Side-chain swaps in a minibinder against a Pseudofrankia DUF4178 protein

The starting design was a 77-residue minibinder whose four helices sat against the helical N-terminal stretch of the target, a DUF4178 domain-containing protein from an unclassified Pseudofrankia. All structures and binding outcomes here were computed, and none was measured.

Target sequence: MVRLMGMSGLFGWFRRRRERGDAAAAAHLYFVRGRVAATPGAALVHVLQVYQYAARGTKAIVRDDASGYAFDAWFWWARVGPGQAVAVHAGAGWGPHTQRDNVLYVGQENGASGVLEILPAGIVARAARHAGRHL

Starting binder sequence: SLAEEIAATFSDEELDLLYEEVTDILADRPGAVAELRRDVAAELGDPEAARARVERMLRDIALVSEAVLQIHRERHS

The binder's Ile6, Phe10, Leu17, Leu18, Met57 and Ile61 covered a hydrophobic strip formed by the target's Leu4, Met7, Leu10, Phe11, Trp13 and Phe14. Beside it, acidic binder residues, including Glu21, Glu35 and Asp39, paired with target arginines between Arg15 and Arg20. Each step changed the baseline, meaning the best design so far, and was compared with it.

Step 1. The binder bearing F10Y/L17E was predicted to engage the target less tightly than the baseline. Binder Phe10 had rested on target Phe11, and Leu17 against target Phe11, Phe14, Arg15 and Arg18. The variant had no reliable placement, so its contacts could not be read. A carboxylate beside two aromatic rings could be costly, but this step alone could not separate the swaps.

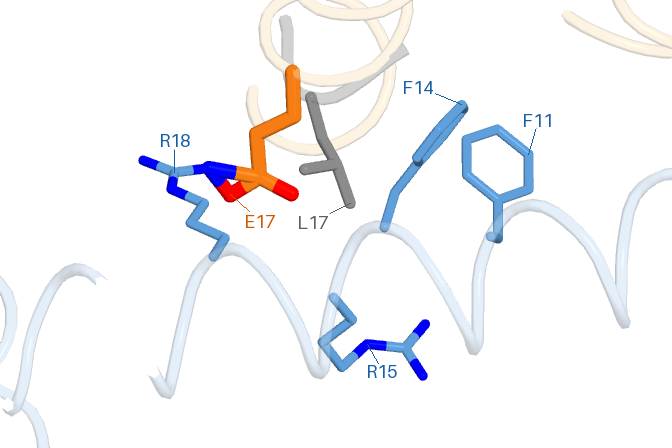
L17E near target Phe11, Phe14, Arg15 and Arg18, with the old side chain gray, the new one orange and target residues blue. Throughout, dashed lines are the polar contacts of just the one model drawn; the text follows the consensus of the predictions, so the two can differ.

Step 2. In the model, F10Y alone appeared neutral for binding. Tyrosine kept the loop's contact with target Phe11 and also reached Met7. The added hydroxyl was tolerated, which pointed to L17E as the likely problem in step 1.

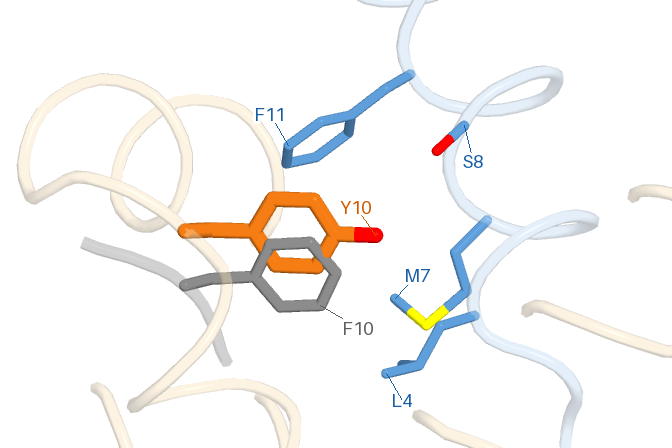
F10Y with target Leu4, Met7, Ser8 and Phe11.

Step 3. Logged E35K. Predicted affinity for the target: maintained. A salt bridge from helix 3 to target Arg17 gave way to two positive charges close together. Binder Asp39 picked up a bridge to that arginine, which may have compensated. The starting design remained the baseline.

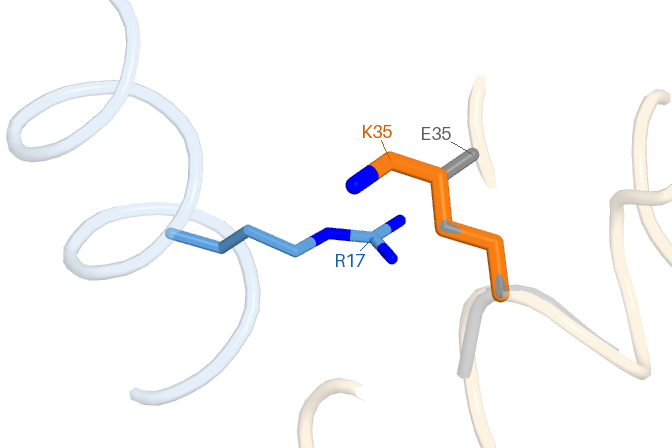
E35K beside target Arg17, with the old binder laid onto the new pose.

Step 4. With M57L, the binder was expected to hold the target less tightly than the baseline. Methionine on helix 4 had lain against target Leu10 and Trp13, and the leucine variant could not be placed with confidence. Leucine is also hydrophobic, so its shape, branched close to the backbone, may have fitted poorly.

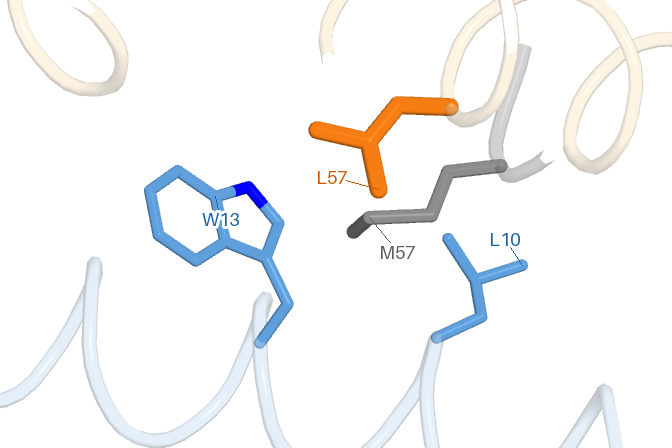
M57L with target Leu10 and Trp13.

Step 5. I61A/S77Q appeared to boost predicted binding greatly. Binder Ile61 had pressed on target Leu10 and Phe14, whereas alanine only grazed Leu10. Neither serine nor glutamine at the binder's C-terminus made a lasting contact. Binder Leu2 gained target Arg3 and Met7, and Glu5 bonded to the backbone of target Val2, while Phe10, Glu14 and Leu17 eased off target Phe11. Less bulk at position 61 may have let the helices settle differently, though neither swap was tested alone. The pair became the baseline.

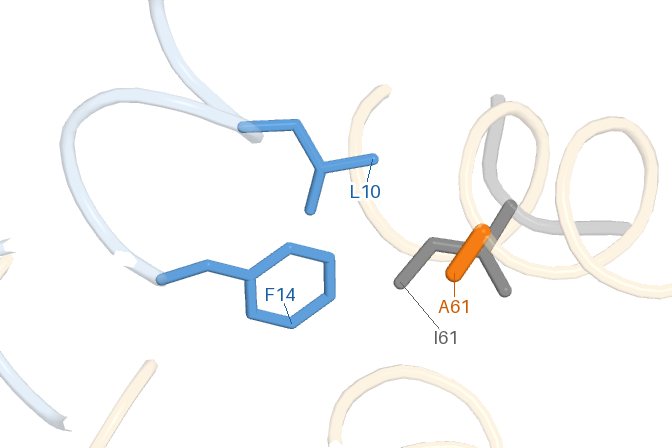
I61A with target Leu10 and Phe14.

Step 6. Logged E21R. Modelled affinity for the target: sharply worsened. In the new baseline, Glu21 on helix 2 lay against target Phe14 and paired with Arg18. The arginine variant yielded no dependable pose, plausibly because it brought a long, positive side chain to an already positive patch.

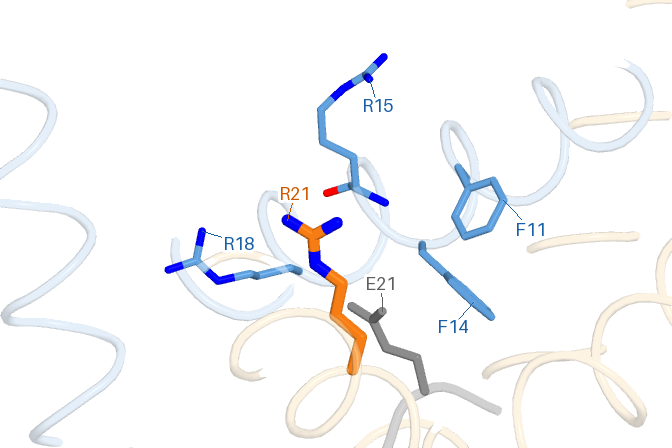
E21R with target Phe11, Phe14, Arg15 and Arg18.

Step 7. The binder bearing E21D was predicted to engage the target about as tightly as the baseline. Aspartate kept both the Phe14 contact and the Arg18 bridge, though binder Arg29 lost a backbone hydrogen bond to target Arg17. Charge seemed to matter more here than reach. The swap was not kept.

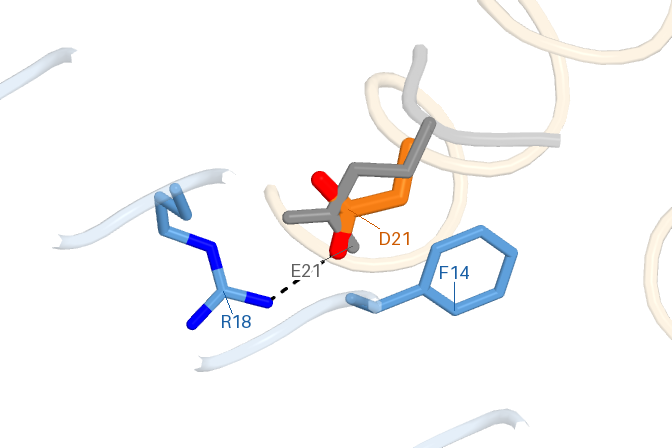
E21D with target Phe14 and Arg18.

Step 8. By the calculation, E5I/E35I appeared to compromise binding severely. Binder Glu5 had hydrogen-bonded to the target backbone from Met1 to Leu4, and isoleucine merely leaned on Leu4. Binder Glu35 had lain against target Trp13 and bridged Arg17 and Arg20, and its replacement only brushed Arg17. The pose shifted. Both polar anchors went together, so the loss could not be assigned to either.

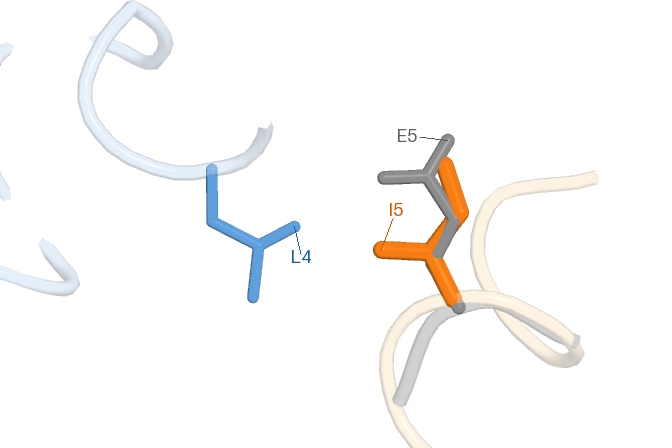
E5I beside target Leu4, with the old binder laid onto the new pose.

Step 9. Logged A32R/D60E. Computed affinity for the target: worsened. Binder Glu60 kept aspartate's contact with target Met7 and added hydrogen bonding to Ser8. Binder Arg32 pressed on target Trp13 and Arg17, which alanine had hardly reached, and brought like charges together. Binder Asp24 also lost its bridge to Arg17. Repulsion may have outweighed the new contacts, but the swaps were not separated.

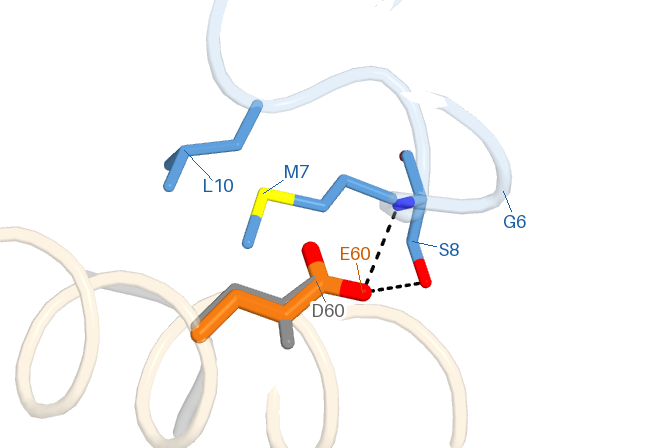
D60E with target Gly6, Met7, Ser8 and Leu10.

Step 10. With E21D/A49E, the binder was expected to hold the target about as tightly as the baseline. Asp21 again met target Phe14 and Arg18, and position 49 on helix 4 had no stable target contact with either side chain. The extra negative charge seemed to add nothing without a partner, and the baseline stood.

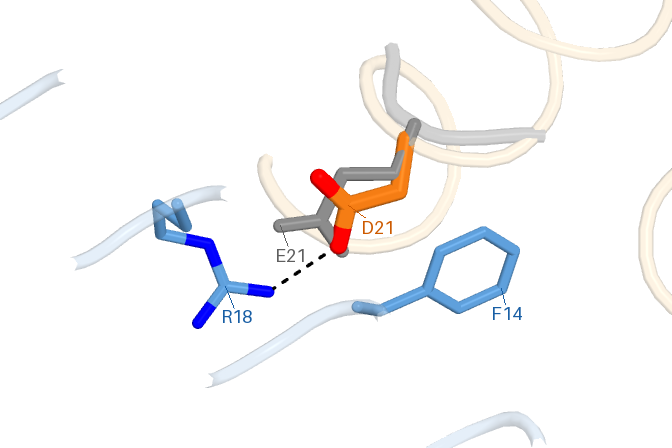
E21D with target Phe14 and Arg18.

Step 11. In the model, A8G appeared neutral for binding. Neither residue at this helix 1 position held a target contact, though nearby binder Phe10 regained target Phe11. Glycine tends to destabilize helices, but no cost showed here.

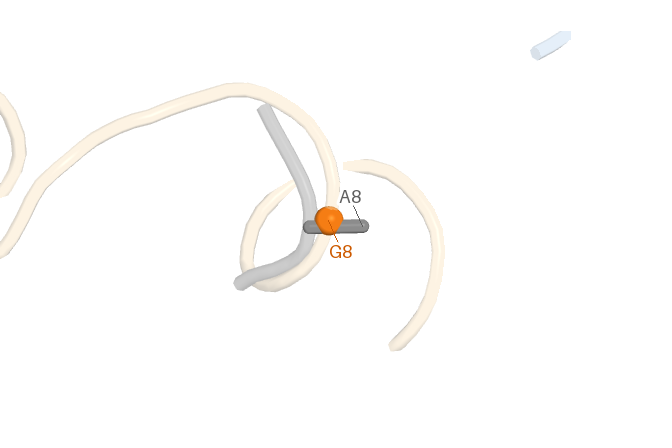
A8G, with no target residue close enough to be drawn.

Step 12. Logged R53K. Predicted affinity for the target: maintained. The swap preserved the charge at a helix 4 position where neither side chain consistently touched the target.

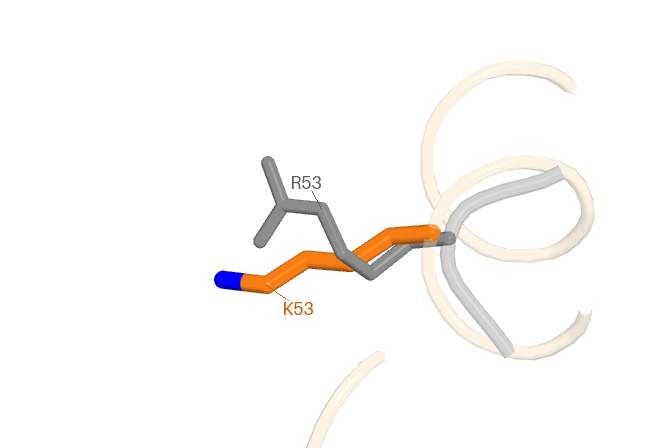
R53K, with no target residue near enough to be drawn.

Step 13. The binder bearing F10I was predicted to engage the target about as tightly as the baseline. Binder Phe10 only skimmed target Leu4 and Phe11 in this baseline, and isoleucine skimmed Phe11, so the ring probably contributed little. Binder Ile6 lost its contact with target Leu4 without evident penalty. The baseline was unchanged.

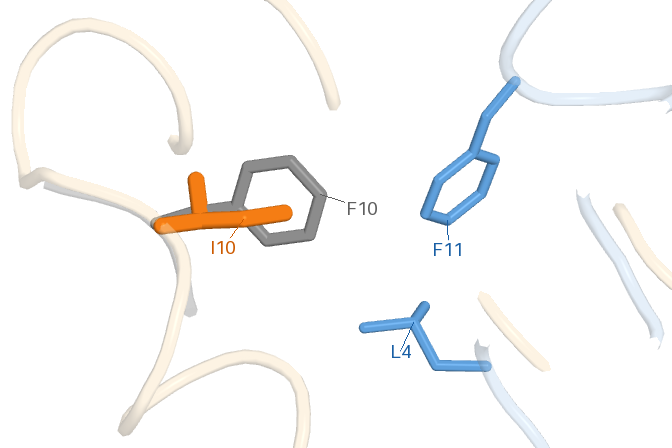
F10I with target Leu4 and Phe11.

Step 14. By the calculation, E35Q appeared to compromise binding. The uncharged amide lost glutamate's bridges to target Arg17 and Arg20 and its contact with Trp13. Binder Glu5 also lost backbone bonds to target Met1 and Val2. Lysine had been tolerated in step 3, but there Glu35 bridged only Arg17 and Asp39 stepped in. The acid seemed to matter more in the arrangement reached in step 5.

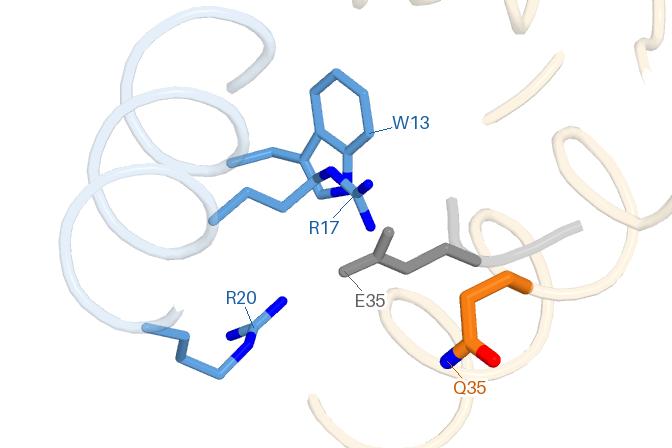
E35Q with target Trp13, Arg17 and Arg20.

Step 15. Logged L36N. Modelled affinity for the target: improved. Leucine and asparagine both lay against target Trp13 from helix 3, so the local contact did not explain the gain. Elsewhere, binder Glu20 formed salt bridges with target Arg126 and Arg129, and Phe10 settled on target Phe11, while Glu5 gave up some backbone bonds. Reaching this second arginine patch may have helped. The variant became the baseline.

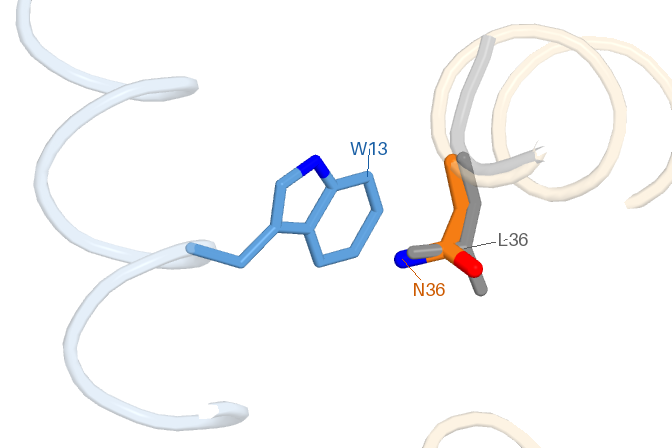
L36N with target Trp13.

Step 16. With E21D added, the binder was expected to hold the target more tightly than the baseline. Binder Glu21 had been pairing with target Arg17 in this background, and aspartate paired with Arg18 while keeping Phe14. In steps 7 and 10, glutamate already held Arg18, so the change of partner may explain why the swap helped only now. It was carried forward.

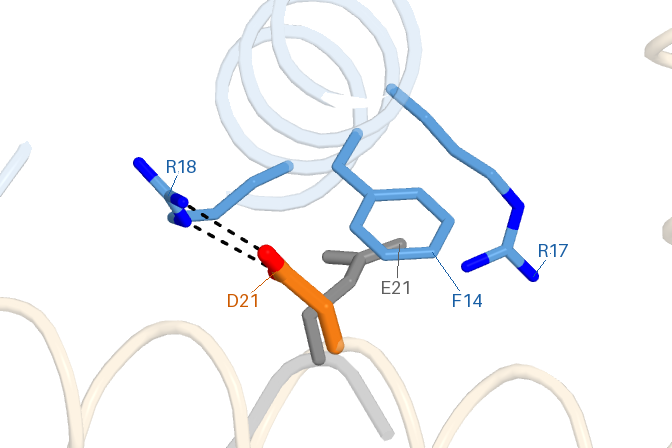
E21D with target Phe14, Arg17 and Arg18.

Step 17. M57Y appeared neutral for predicted binding. Tyrosine kept methionine's contact with target Leu10 and traded Trp13 for packing and a backbone hydrogen bond at Gly9. The exchange seemed roughly even, so methionine was not the only workable residue here, despite the result with leucine. The swap was not kept.

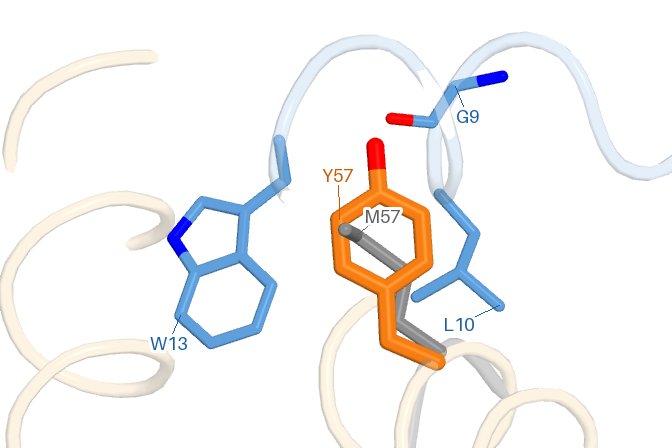
M57Y with target Gly9, Leu10 and Trp13.

The best design was that of step 16, carrying E21D/L36N/I61A/S77Q. Its interface was modelled with confidence, and its predicted binding was far better than that of the start.

Final binder sequence: SLAEEIAATFSDEELDLLYEDVTDILADRPGAVAENRRDVAAELGDPEAARARVERMLRDAALVSEAVLQIHRERHQ

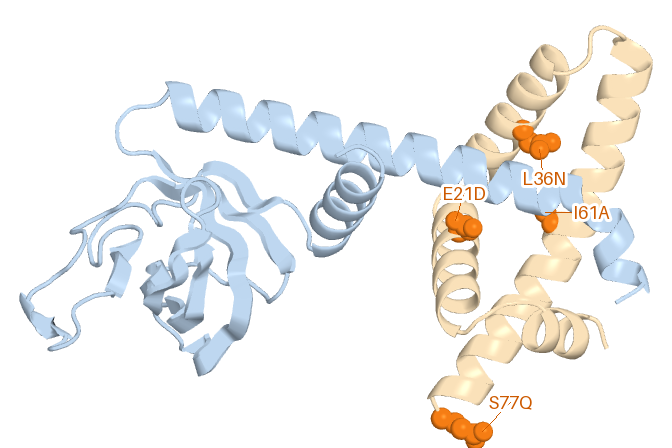
The whole final complex, with the target pale blue, the binder pale orange and side chains that differ from the start as orange spheres.

The predictions favored a binder that covered the target's hydrophobic strip and met its arginines with acids. Nonpolar binder residues Leu2, Ile6, Leu18, Ile25, Met57 and Val64 supplied much of the cover, and Leu17 finished against target Arg18 and Arg129. Position 57 accepted methionine or tyrosine, and position 10 tolerated tyrosine or isoleucine. The best design had a small alanine at 61, though it arrived together with S77Q, and asparagine at 36 against target Trp13.

On the polar side, the predictions favored aspartate at binder position 21 for target Arg18 and glutamate at 35 for Arg17 and Arg20. Binder Asp24 and Asp39 supported these, Glu20 reached target Arg126 and Arg129, and Glu5 held the target's N-terminal backbone. The models argued against arginine at 21, leucine at 57, removing the charge at 35 in the later pose and, less certainly, an acid at 17 or arginine at 32. Swaps at the noncontacting positions 8, 49 and 53 brought no predicted gain.